User: The target is a eukaryotic peptidylprolyl isomerase.

Target sequence: MPKTVLDKIISAIDTLADPLGASRPAIAKCVKETHGELSAALLKKALAQGVTKGKLIQQGQRFSIPGVIIAPAEEVMVQKTVIKPGDSSQCAAEGDEVDVAYKGTLDSDGSQFDRAAHFKFTLGAGDVIKGWDRGVLGMCVGERARLVVPPKLGYGKRGSGSEIPGDSTLIFDITLNRIL

Starting minibinder: NEEREIYWKQYEKVAEKSLERYKKVKDKKKQLRALKFYQISLVEIIIYKGSSTEEDIEKLKEAQKLIKEVKKQ

Structure prediction before any mutation:
């Protein structure tokens, strides 16, 4: 399958897997290693054209693919905003049993679908929605955070019961009470 | 930014804990879970730092290599 210079660039960005995008030198090195030498002039021109055509995004010195955070894992990141910091000596890791307080609302209309003052689960075990396993990771005891959970990391196209429609973005106000 | 530094340093501690768990457990399923969350923690570090070093990227690639090797077992 023939590859354009832009196709080689996109392949390099994907291969490099930097969540923040790839620098021009890194792209040049990766293309050289996988597709053969590419002149600096051609690379610079193709990058500029890719940005102009909307095929690439440039942020500072780095280039990425629109709408995608490049990562080695398939998981999409949960957007987390810290409301109140916690004790940085006690932060939740995979395998920890944690106790959280939370309030869950729908992004679409602000309606509350769930809340609890004490809810225990094993972090990373898949016993809760993916957005929680990702979003509670690294929270410290006493930390309060807001999690924005896209449907892919929540209840997907099916939703859950009568209160969470399919394709719902979920907003959680969550506090890590303790690590057991 | 000071808040971002607090968070990526938190994820550094979490990453170390996840990698240690991978080294201690023998069960394939538990190893893959530990490595998955190690990888996630490394991504969080980079995102909160707003920058990546060659070392950061190499750790991500090593994590992916380890995951592939454990899956082959």

Model: All structures here, and all gains, losses and unchanged outcomes, are computed rather than measured.

User: The first trial swaps the binder's Q to I at position 10 and Q to F at position 64. What happens?

Model: Q10, in helix 1, rests against the target's C91 and C140, while Q64, in helix 3, grazes its P72. The variant is predicted to bind more tightly and becomes the baseline. I10 keeps both cysteine contacts and adds target S88 and G138, and F64 meets target I69, though some contacts with target D18 and P19 disappear. Better hydrophobic packing is plausible, but neither swap can take sole credit.

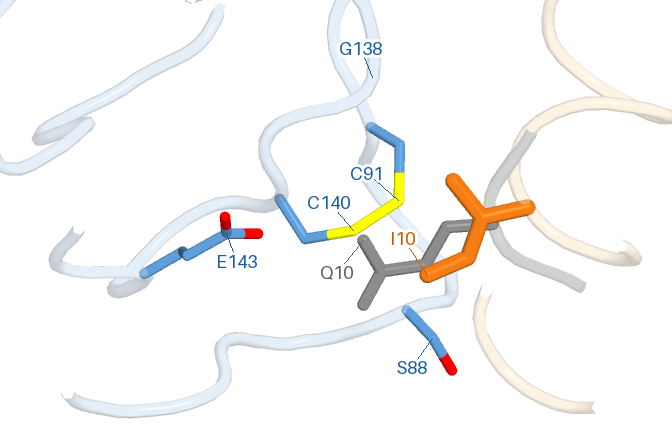
Q to I at position 10, with the old side chain gray, the new one orange and target residues, including S88, C91, G138 and C140, blue. Each close-up shows one of several predicted models, with close polar atoms joined by dashes; the text counts only contacts that most of the models share.

User: What about I to Q at position 10 with V to A at position 14?

Model: I10 covers the cysteine patch, and V14, a turn along, touches target A93 and L137. The predicted effect is negative, so the baseline stays. Q10 retains target G138 and C140 and hydrogen-bonds to E143, but loses S88 and C91. A14 keeps its partners, while binder Y11 loses a hydrogen bond to target L137. Less buried nonpolar surface may be responsible.

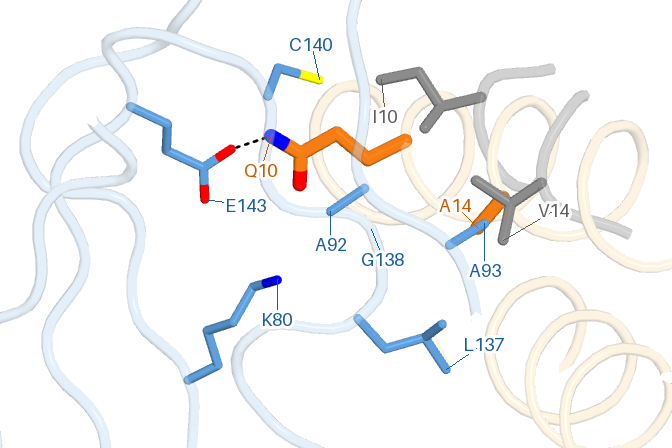
I to Q at position 10 and V to A at position 14, near target A93, L137, C140 and E143.

User: And L to D at position 60 with F to K at position 64?

Model: In helix 3, L60 has no lasting target contact, and F64 lies against target I69. This pair is expected to reduce affinity sharply and is dropped. No reliable binding arrangement emerges, so contacts cannot explain the loss.

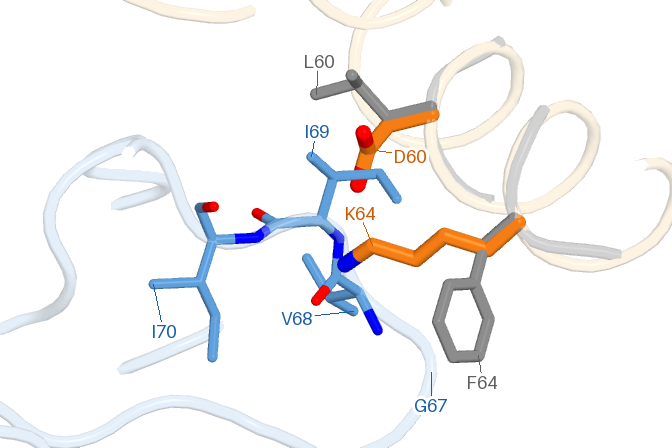
L to D at position 60 and F to K at position 64, overlaid on the baseline's pose near target V68, I69 and I70.

User: What does L to F at position 60 do?

Model: The leucine has no steady partner on the target. The predicted effect is positive, and F60 joins the baseline. Its ring reaches target P19, A71 and P72, suggesting that a larger hydrophobic side chain spans a gap to this nonpolar patch.

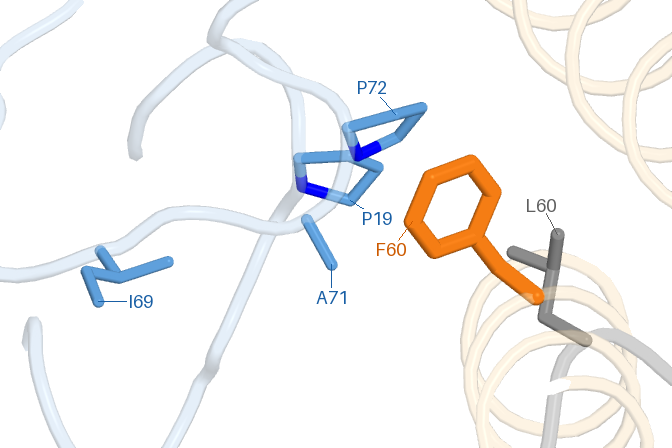
L to F at position 60, beside target P19, I69, A71 and P72.

User: How about E to P at position 44 and F to Y at position 60?

Model: E44, in helix 2, brushes target M77, and F60 sits on the proline-bearing patch. The variant is predicted to bind far more weakly and is discarded. P44 makes no stable contact, and Y60 keeps only target A71. Proline may distort the helix, and the hydroxyl may suit the patch poorly, but their effects cannot be separated.

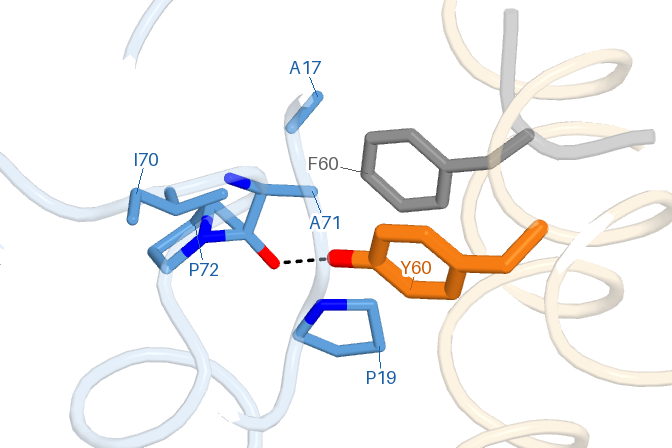
F to Y at position 60, with target P19, A71 and P72.

User: What follows from R to K at position 21 and I to M at position 40?

Model: R21, in helix 1, forms a salt bridge with target E94 and touches G95. I40, in helix 2, meets target R134 and L137. The predicted effect is strongly negative, and neither is kept. The binder cannot be placed with confidence, leaving it unclear why such conservative swaps cost so much.

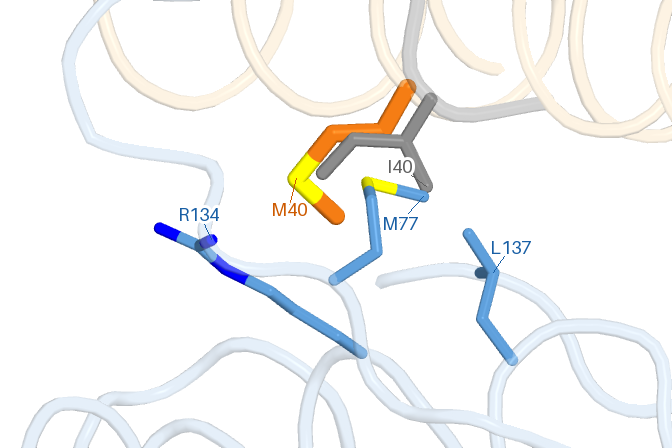
I to M at position 40, near target M77, R134 and L137.

User: And R to E at position 33?

Model: R33, in helix 2, pairs with the charge of target E94 and lies against G124 and A125. The swap is expected to reduce affinity greatly, so arginine stays. E33 puts a negative charge near target E94, probably turning attraction into repulsion.

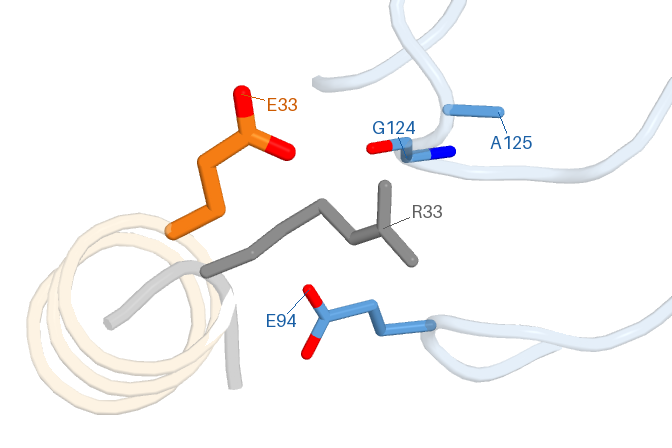
R to E at position 33, facing target E94, G124 and A125.

User: What about R to F at position 33 with I to Y at position 40?

Model: R33 bridges to target E94, while I40 contacts target R134 and L137. Much weaker binding is predicted, and the baseline stands. There is no dependable model of this complex. The rings might crowd the interface, and the lost charge might contribute, but both ideas are conjecture.

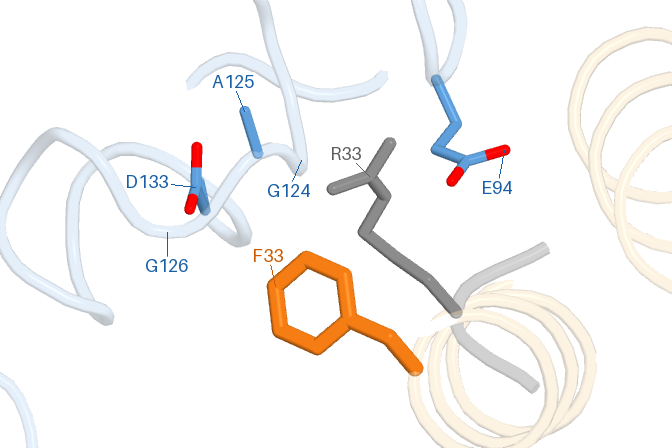
R to F at position 33, with target E94, G124, A125 and D133.

User: How do A to K at position 34 and F to Y at position 37 fare?

Model: In helix 2, A34 only skims target E94, while F37 contacts target E94, G124, D133 and L137. Together the swaps are expected to enhance affinity, and both enter the baseline. K34 forms a salt bridge with target E94, and Y37 keeps the ring's contacts except D133. Binder R21 loses its bridge to E94, and binder I40 loosens from L137. The new charge pair may drive the gain, though it is not tested alone.

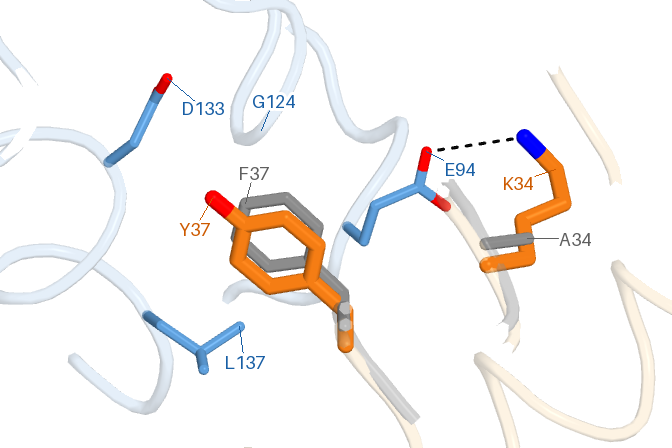
A to K at position 34 and F to Y at position 37, beside target E94, G124, D133 and L137.

User: And I to L at position 40 with I to D at position 46?

Model: I40 now just grazes target L137, and I46, further along helix 2, rests on target P19. This design is predicted to bind more weakly and is set aside. L40 makes the same faint contact, but D46 sits near target D18. Trading nonpolar packing for repulsion between acids is the likelier cause.

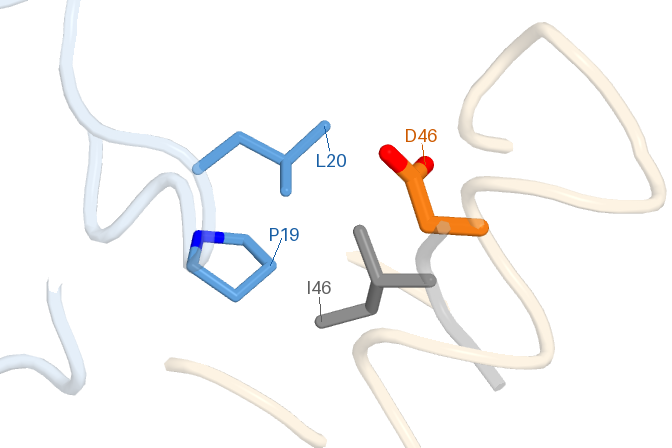
I to D at position 46, near target P19 and L20.

User: What about R to T at position 33 and K to R at position 61?

Model: R33 bridges to target E94 and touches A125, and K61, in helix 3, contacts target A17. Predicted affinity is essentially unchanged, so the baseline remains. T33 still touches target E94, without a salt bridge, and R61 keeps target A17. With binder K34 pairing with E94, a neutral residue at 33 may be tolerable.

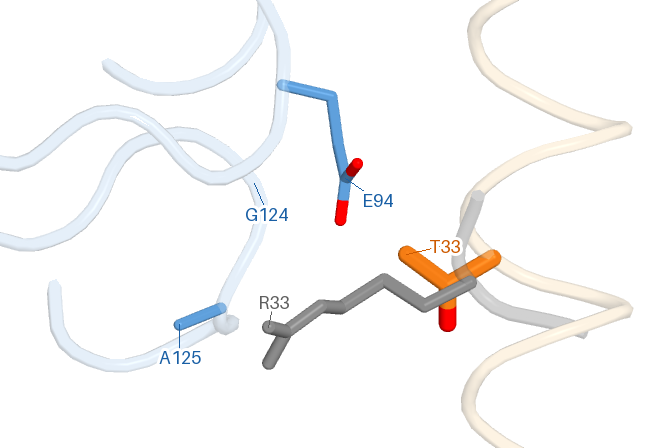
R to T at position 33, with target E94, G124 and A125.

User: What happens with Y to L at both positions 7 and 37?

Model: Y7, in helix 1, leans on target V82, and Y37 on target E94, G124 and L137. A large negative effect is predicted, so both tyrosines stay. No trustworthy placement is found. Leucine may lack the reach of a ring, but either site could be responsible.

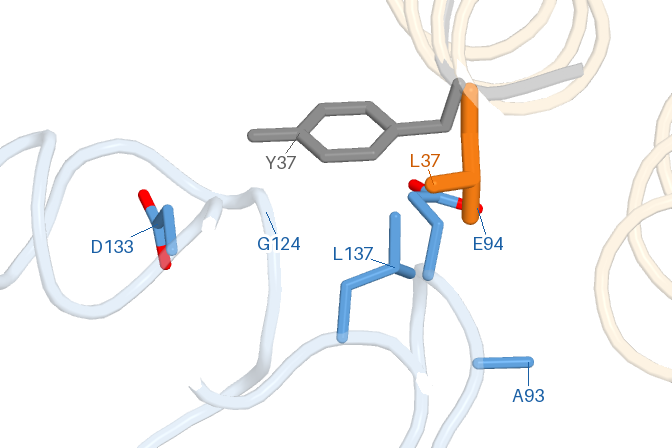
Y to L at position 37, overlaid on the baseline's pose near target E94, G124 and L137.

User: And V to A at position 14 by itself?

Model: V14 nestles against target A93 and L137. The swap is expected to reduce affinity and is not kept. Alanine scarcely reaches either residue, suggesting that valine's branches fill useful space. This swap could also account for the second trial's loss, leaving I10's own contribution uncertain.

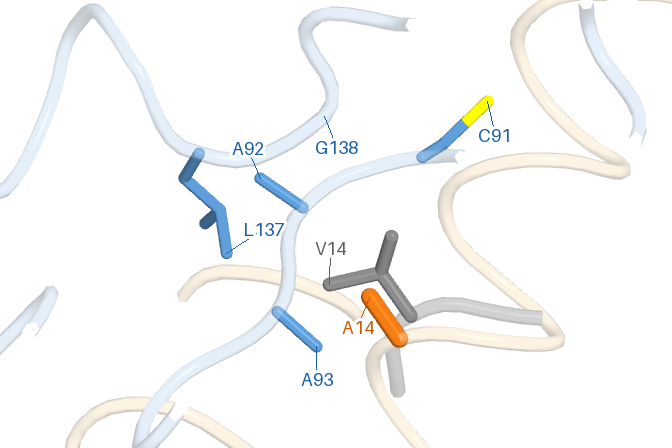
V to A at position 14, beside target A93 and L137.

User: How about I to M at position 10 with K to E at position 13?

Model: I10 touches target S88, C91, G138 and C140, and nearby K13 brushes S88. The pair is predicted to bind much more weakly, leaving the baseline in place. M10 loses only target S88, and E13 has no consistent partner. These small contact changes do not explain so large a drop.

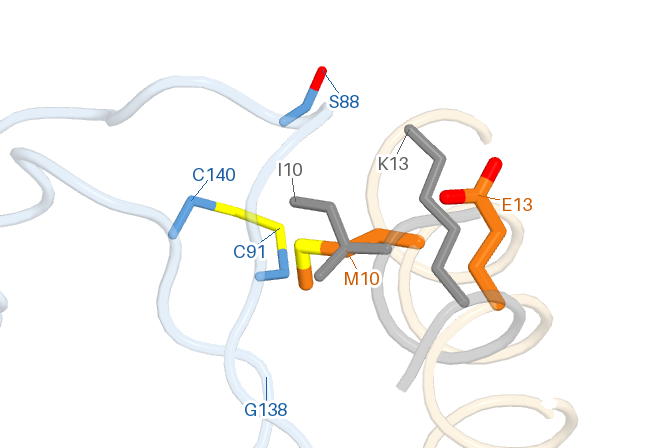
I to M at position 10 and K to E at position 13, near target S88, C91, G138 and C140.

User: What does Y to V at position 11 do?

Model: Y11, in helix 1, lies against target L137 and G138 and hydrogen-bonds to L137's backbone. The predicted effect is strongly negative, so Y11 stays. Valine makes no lasting contact, and binder Y7, I10 and I57 lose target V82, G138 and A17, respectively. The ring and hydroxyl probably help seat the whole binder.

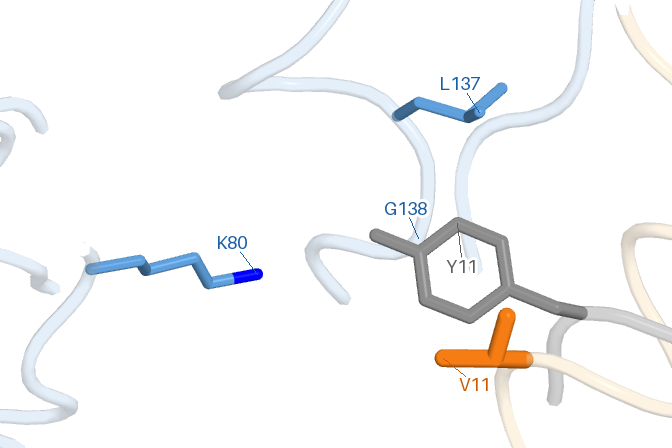
Y to V at position 11, with target K80, L137 and G138.

User: Which design is best overall, and what does this target want?

Model: The best design is: NEEREIYWKIYEKVAEKSLERYKKVKDKKKQLRKLKYYQISLVEIIIYKGSSTEEDIEKFKEAFKLIKEVKKQ

It carries I10, K34, Y37, F60 and F64, and is predicted to bind far more tightly than the start.

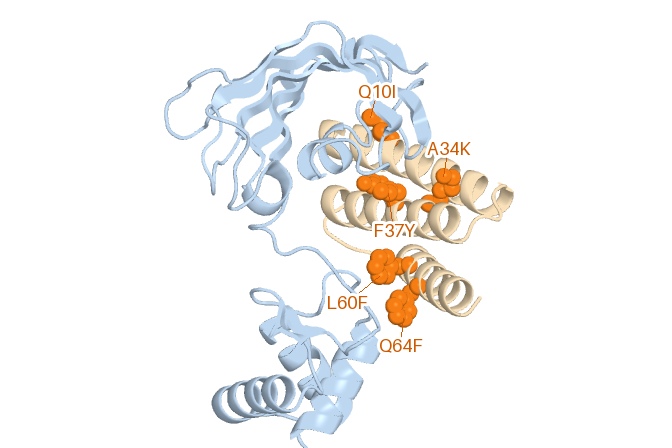
The final complex, with the target pale blue, the binder pale orange and changed side chains as orange spheres.

In helix 1, the predictions favor tyrosine at 11 and valine at 14 around target L137, each supported by a single swap. Isoleucine at 10 and tyrosine at 7 extend this surface, though their evidence comes from pairs.

In helix 2, they favor positive charge facing target E94, with lysine at 34 accompanied by tyrosine at 37. Position 33 then appears to accept threonine as well as arginine. Isoleucine at 46 and, in helix 3, phenylalanine at 60 and 64 suit the nonpolar surface around target P19, V68 and I69, with the clearest support for F60.

The predictions disfavor acids near target E94 and probably D18, and smaller side chains at 11 or 14. Paired swaps also argue for caution with proline in helix 2, charges at 60 and 64, and removing the rings at 7 and 37.